Scientist: The target is the bacterial mRNA interferase YafQ, with this sequence: MQKISISIWMLHVVELLANDKSLEPRHRDHPLTGDWKDHRDCHIKPDLVLIYRKPDAGRLQLVRLGSHSELRW

The starting antibody Fv has these heavy and light chains: VH: QITLKESGPTLVKPTQTLTLTCTVSGFSLASNDVNWIRQPPGKALEWLGVIFALGYINYNAAFMSRLTITKDNSKNQVVLTMNNMDPVDTATYYCARLVFEEGALRMDYWGQGTLVTVSS VL: DIQMTQSPSSLSASVGDRVTITCKASQDVLSYLAWYQQKPGKAPKLLIYDASTRFTGVPDRFSGSGYGTDFTFTISSLQPEDIATYFCQQADDTPLTFGQGTKLEIK

This is the structural model for those sequences.
Amino acid sequence: MQKISISIWMLHVVELLANDKSLEPRHRDHPLTGDWKDHRDCHIKPDLVLIYRKPDAGRLQLVRLGSHSELRW
Amino acid sequence: QITLKESGPTLVKPTQTLTLTCTVSGFSLASNDVNWIRQPPGKALEWLGVIFALGYINYNAAFMSRLTITKDNSKNQVVLTMNNMDPVDTATYYCARLVFEEGALRMDYWGQGTLVTVSS
Amino acid sequence: DIQMTQSPSSLSASVGDRVTITCKASQDVLSYLAWYQQKPGKAPKLLIYDASTRFTGVPDRFSGSGYGTDFTFTISSLQPEDIATYFCQQADDTPLTFGQGTKLEIK
């Protein structure tokens, strides 16, 4: 059974996003395209990816969280 | 000038509840994170938990069942409450500011600490 | 939990000596590592964060290096006021965890 721990870095990133703040460059925040338009990809840590959306100012939706292999295979 | 200061009782009996207050100055709790750390005599520091600017809380799982952290932004106070104290909880308790600036996490300013002795 | 193991546990050196302390994490913590100085009866003081970045006001003789699991803290020329316990702290995952410390004494 795999246990997923919530990183303090996850809470930091969520706090920035919820307050409409820019993420630091190491998080590689960028938009997605195609079927994922209106979604963004950022790296909580190098192999921990958050896919999220901000449908309008002040709203944050956390869509998926996982490693590259869990999200992209 | 950034300061943090812990206050509360220095002697607690086993099974009692400890309440400590961290009073901060020189920064706003509405935009800064504060965490609690303790140090048993002669031992390593133990992280207890953090309260974020927005009010989210993350506890060390080892203490989660008996630990509560709250704050009052207008009073510049962060409050730690720990139930069911035991002699092994004897430690110096610190509050410290937790900072993520420039993508790096650190505890840049600490209070002086308060020694809490748990004894019958 | 991520365990942090320091070496040595105690160290005796002369003024002017180069002092090296190591810290090993039980798993990869990238560059998310800080070093603190703690004098007897006092709160810890931040020296180094992000493995190698000196905190504001910290003298140049203090430095850090490393990435992943193995980290090094160096005092290039030991001064009398550097008597303290030094410890590392991983900043990668909760609970945040600290090394057991290295007690530094002057000969």

Colleague: All the structures and binding effects here are predictions, so they may be mistaken.

Scientist: Numbering sequentially along each chain, what do heavy F100I and light Y32F do together?

Colleague: The mutant scores about level with the start, which remains the parent sequence. The mutations sit in CDR-H3 and CDR-L1, but neither antibody is placed reliably on the target, so there are no contacts to compare.

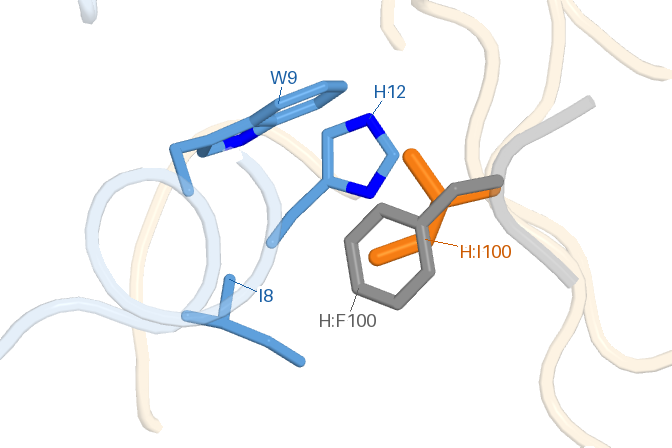
Heavy F100I is shown near target I8, W9 and H12, with the old side chain gray, the new one orange and target residues blue. Each close-up shows one of several predicted models, with close polar atoms joined by dashes; the text goes by what most predictions agree on, which may be fewer bonds.

Scientist: What if heavy F100I comes with light D93Q instead?

Colleague: By the model, it is about as likely to bind as the parent sequence. Removing an aromatic ring from CDR-H3 and a negative charge from CDR-L3 leaves the docking just as unresolved.

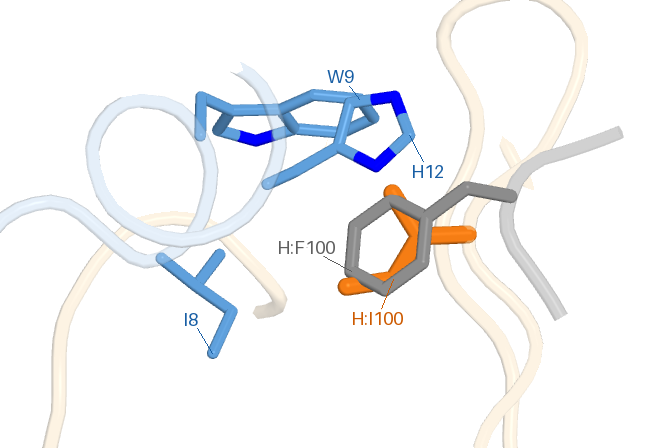
Heavy F100I is shown with target I8, W9 and H12.

Scientist: And heavy F52I with heavy F100N?

Colleague: That is a poorer predicted binder. CDR-H2 and CDR-H3 each lose an aromatic ring, but without a dependable structure for either antibody, contacts cannot explain the drop.

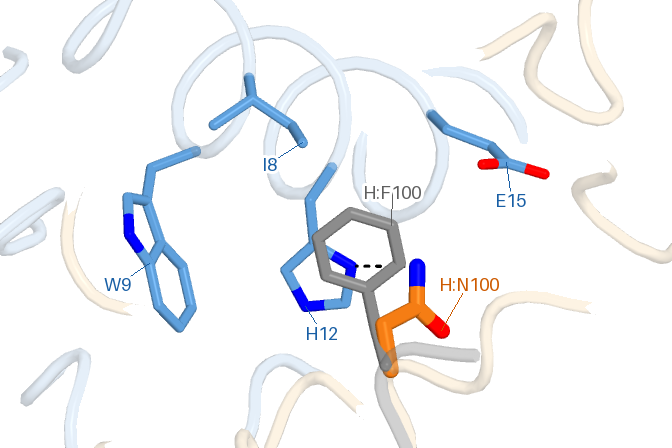
Heavy F100N appears beside target I8, W9, H12 and E15.

Scientist: How about heavy Y56L with heavy E102G?

Colleague: This mutant scores far above the parent sequence and takes its place. The model now settles on a binding position. Heavy L56, in CDR-H2, rests against target L11 and E15 on a helix, and its backbone hydrogen-bonds to E15. Heavy G102, in CDR-H3, only grazes target E24. Leucine may fit the helix better than tyrosine, or losing the glutamate may relieve repulsion near target E24, but the effects cannot be separated.

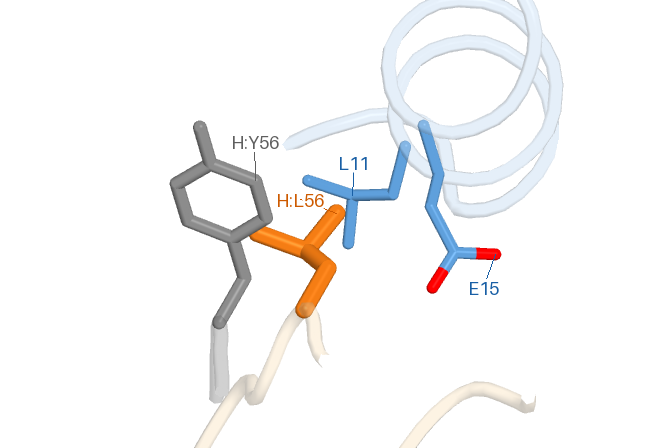
Heavy Y56L is drawn with target L11 and E15.

Scientist: What does heavy F52L do on that background?

Colleague: It scores below the parent sequence. Heavy F52 lies against target L11, H12 and E15, whereas leucine no longer reaches H12. Backbone hydrogen bonds also disappear between light D92 and target I8, and between light T94 and target I6. In this background, the ring may help seat both chains.

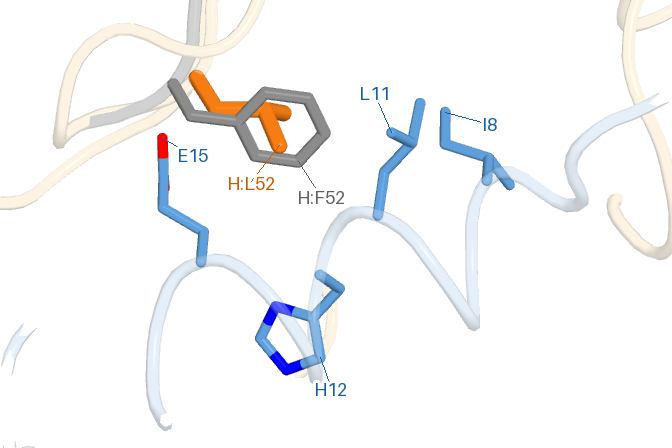
Heavy F52L is shown among target I8, L11, H12 and E15.

Scientist: And heavy L105V, in CDR-H3?

Colleague: It is a better predicted binder and becomes the parent sequence. Valine keeps leucine's contacts with target I8 and W9. Heavy L98 now meets target I8 and light D93 meets target S5, although light A91 loses its backbone hydrogen bond to target W9. The shorter side chain may let its neighbors settle closer.

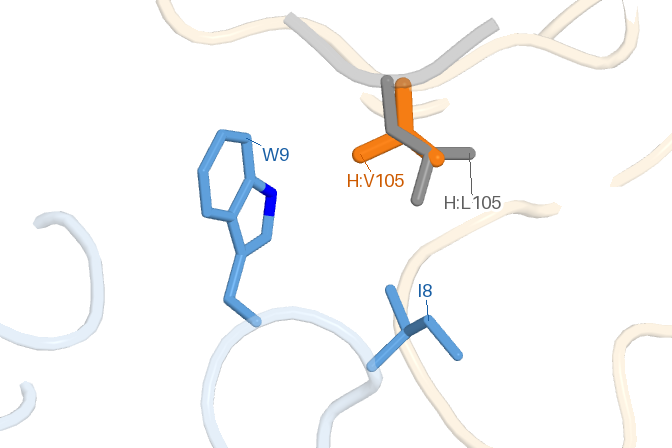
Heavy L105V appears with target I8 and W9.

Scientist: What about heavy L54N plus heavy F100Q?

Colleague: The model makes that far less likely to bind. In the parent sequence, heavy L54 in CDR-H2 lies along target E15, N19 and K21, while heavy F100 covers target I8, W9 and H12. With polar amides at both positions, there is no reliable docking, plausibly because too much nonpolar contact is lost.

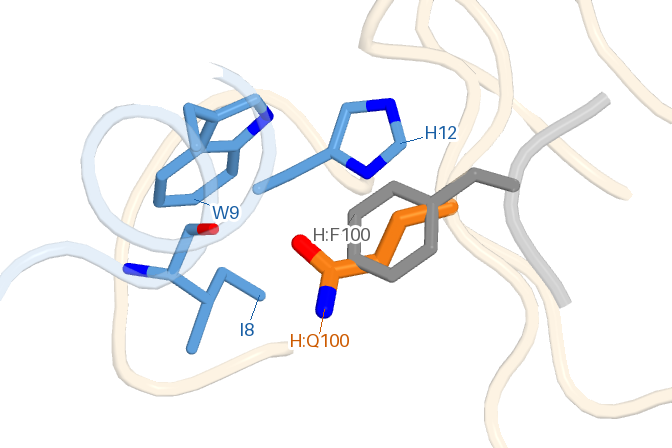
Heavy F100Q is drawn beside target I8, W9 and H12.

Scientist: How does heavy G55L with light D92L fare?

Colleague: It scores far below the parent sequence. Heavy position 55 keeps its backbone hydrogen bond to target E15. Light L92 keeps the backbone bond to target I8 and adds one to S7, but it merely leans on target K45, where aspartate forms a salt bridge. Heavy V105 also loses target I8, and light D93 loses target S5. The missing charge pair is a plausible cause, though replacing glycine could also strain CDR-H2.

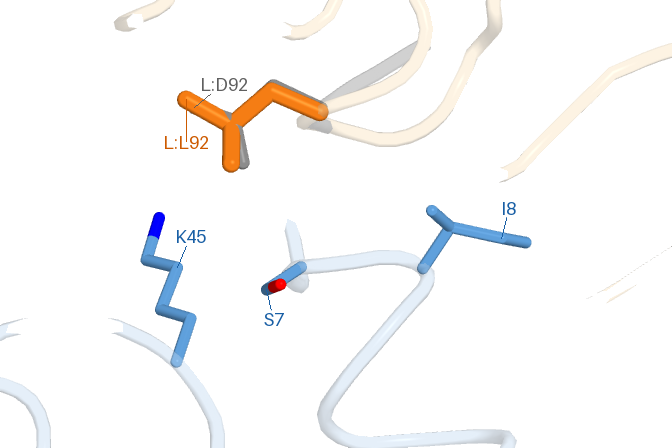
Light D92L is shown with target S7, I8 and K45.

Scientist: And heavy G102I with light D93R?

Colleague: That is a much poorer predicted binder. Heavy position 102 stays peripheral, skimming target R26 and now E24. Light R93 touches target S5 and I6, but gives up aspartate's hydrogen bond to S5 and brings a positive charge near target K45. Heavy V105 loses target I8 too. Repulsion may contribute, but neither mutation is isolated.

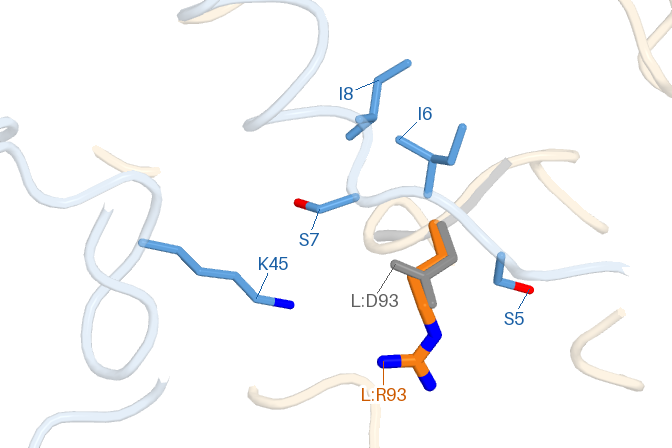
Light D93R appears among target S5, I6, S7, I8 and K45.

Scientist: What does heavy A53V do alone?

Colleague: It scores far below the parent sequence. Alanine and valine both make only glancing contact with target E15, so the contacts do not explain this. Perhaps CDR-H2 cannot hold its shape with a larger side chain here.

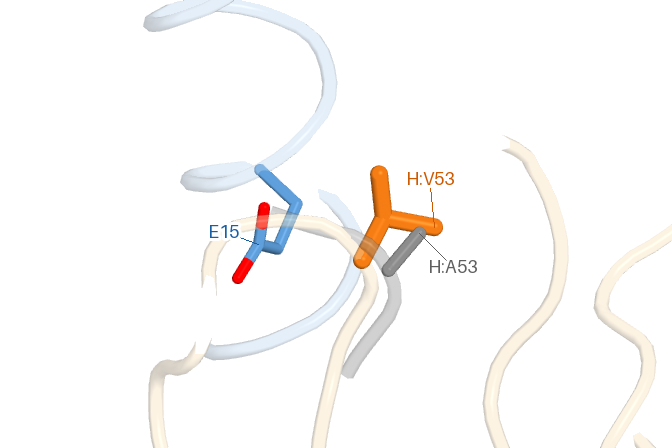
Heavy A53V is shown near target E15, with the old binder laid onto the new pose.

Scientist: And heavy A53L together with heavy V105I?

Colleague: Binding is far less likely, by the model. Heavy A53 sits at the edge of target E15 and heavy V105 against target I8 and W9, but the mutant cannot be placed with confidence. That fits a need for small residues, though either mutation could be responsible.

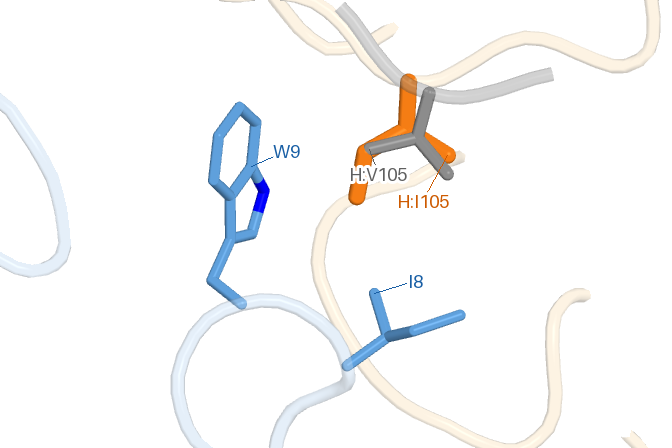
Heavy V105I is drawn with target I8 and W9.

Scientist: What happens with heavy L54Y and light L30V?

Colleague: The mutant scores about the same, so the parent sequence stays. Tyrosine keeps leucine's backbone hydrogen bond to target E15 and its contacts with E15, N19 and K21, and also reaches target L16. In CDR-L1, the shorter light V30 loses touch with target P46. A gain and a loss may cancel, or both may matter little.

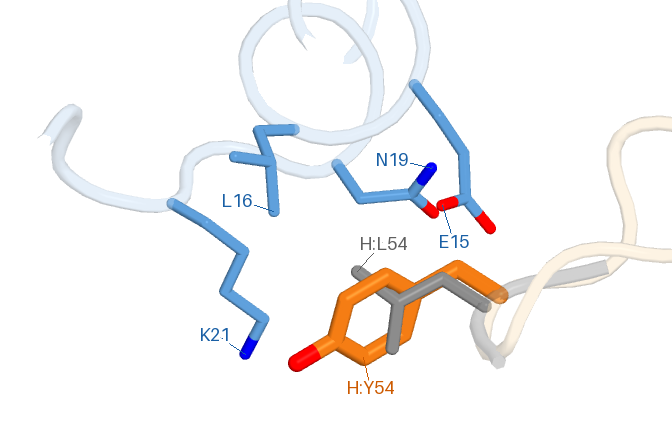
Heavy L54Y appears beside target E15, L16, N19 and K21.

Scientist: How about heavy F100T by itself?

Colleague: It is a poorer predicted binder. Threonine hydrogen-bonds to target H12 and, through its backbone, to target R26, but abandons the ring's contacts with target I8 and W9. Heavy F52 also loses target H12, and heavy L98 loses target I8. The new polar bonds apparently do not make up for uncovering that hydrophobic patch.

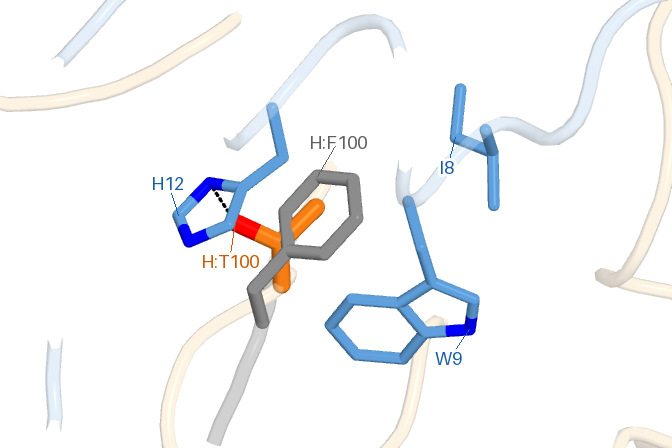
Heavy F100T is shown with target I8, W9 and H12.

Scientist: And heavy L56D with light T94Y?

Colleague: That scores far below the parent sequence, and its placement becomes uncertain. Heavy L56 normally rests on target L11 and E15, so aspartate would face a hydrophobic residue and a like charge. Light T94 hydrogen-bonds to the backbone of target I6, where tyrosine might be too bulky. Either could account for the fall.

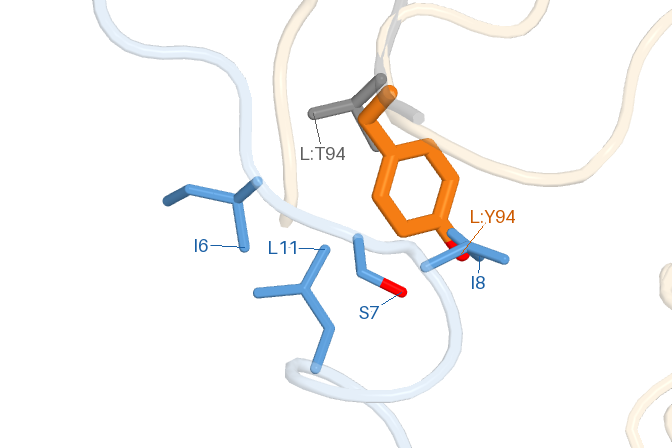
Light T94Y is drawn near target I6, S7, I8 and L11, with the mutant laid onto the parent sequence's pose.

Scientist: What about heavy F52S and heavy A53L?

Colleague: Together they give a much poorer predicted binder, with no trustworthy docking. Serine removes the ring lying over target L11, H12 and E15, while leucine enlarges a residue that only brushes E15. Both could disturb how CDR-H2 meets the helix.

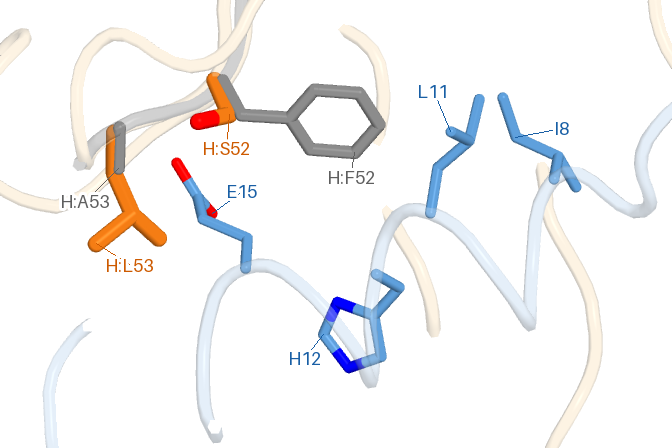
Heavy F52S and A53L appear near target I8, L11, H12 and E15, with the mutant laid onto the parent sequence's pose.

Scientist: How do light D93P and light T94V fare?

Colleague: This mutant is more likely to bind, by the model, and becomes the parent sequence. Light P93 still touches target S5, without the hydrogen bond. Light V94 keeps the backbone pairing with target I6 and trades threonine's side-chain hydrogen bond for nonpolar contact with I6 and I8. Light D92 loses its backbone pairing with target I8, but its side chain now hydrogen-bonds to target S7 and the I8 backbone. Heavy V105 loses target W9. Proline may stiffen CDR-L3 while valine suits the isoleucines, but the credit belongs to the pair.

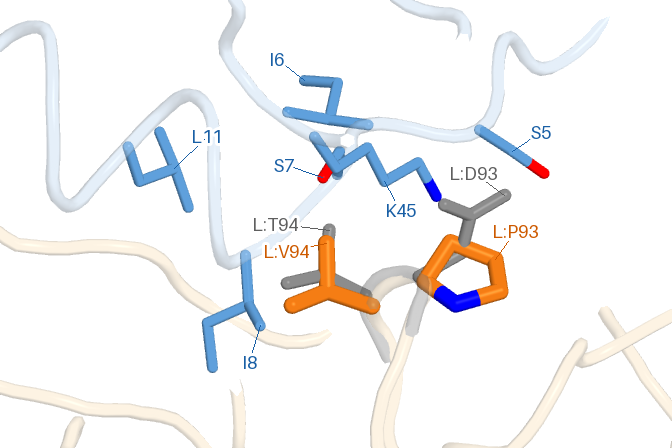
Light D93P and T94V are shown with target S5, I6, S7, I8, L11 and K45.

Scientist: What does heavy V105M do?

Colleague: It scores below the parent sequence. Methionine reaches target W9 as well as I8, where valine now touches only I8, so lost contact is no explanation. As with leucine earlier, a longer side chain may fit this space less comfortably.

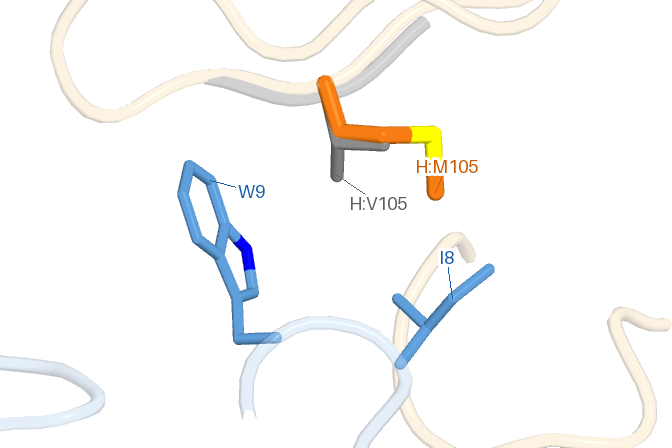
Heavy V105M appears beside target I8 and W9.

Scientist: And heavy F52L on this parent sequence?

Colleague: It is a comparable predicted binder, and the parent sequence keeps phenylalanine. Leucine again holds target L11 and E15 and misses H12, but this time without a clear cost. The altered CDR-L3 or heavy V105 may make the interface less dependent on the ring.

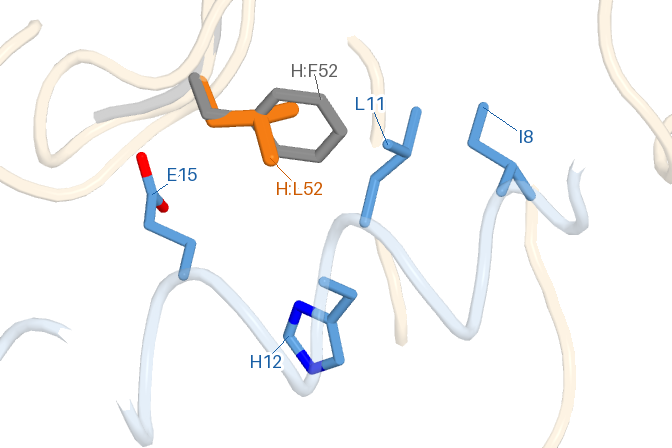
Heavy F52L is drawn with target I8, L11, H12 and E15.

Scientist: Which sequence comes out best overall?

Colleague: The one carrying heavy Y56L, E102G and L105V with light D93P and T94V. It is a far better predicted binder than the start, with moderate confidence in its modelled interface. Its sequence is: VH: QITLKESGPTLVKPTQTLTLTCTVSGFSLASNDVNWIRQPPGKALEWLGVIFALGLINYNAAFMSRLTITKDNSKNQVVLTMNNMDPVDTATYYCARLVFEGGAVRMDYWGQGTLVTVSS VL: DIQMTQSPSSLSASVGDRVTITCKASQDVLSYLAWYQQKPGKAPKLLIYDASTRFTGVPDRFSGSGYGTDFTFTISSLQPEDIATYFCQQADPVPLTFGQGTKLEIK

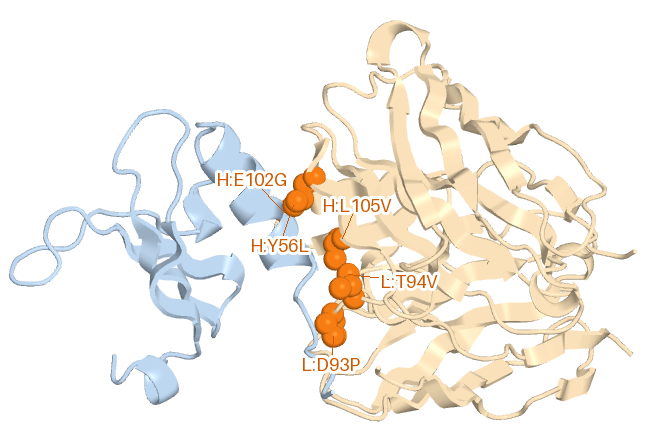
The whole final complex is shown with the target pale blue, the binder pale orange and side chains that differ from the start as orange spheres.

Scientist: So what does this target want from a binder?

Colleague: The predictions favor nonpolar cover for the helix face bearing target I8, W9, L11 and H12. Heavy L98, F100 and V105 and light V94 and L96 surround target I8, with a large hydrophobic ring suiting heavy 100 and a compact valine suiting heavy 105. Along the helix, they favor hydrophobic side chains at heavy 52, 54 and 56, with some latitude at 52 and 54, while the CDR-H2 backbone hydrogen-bonds to target E15. In CDR-L3, they favor aspartate at light 92, facing target K45, followed by proline and valine against the target loop at S5 and I6.

They argue against enlarging heavy A53, lengthening heavy V105 or making heavy F100 polar. Less certainly, because those mutations come in pairs, they favor keeping glycine at heavy 55 and 102 and avoiding bulk at light 94, added negative charge beside target E15 and positive charge beside target K45.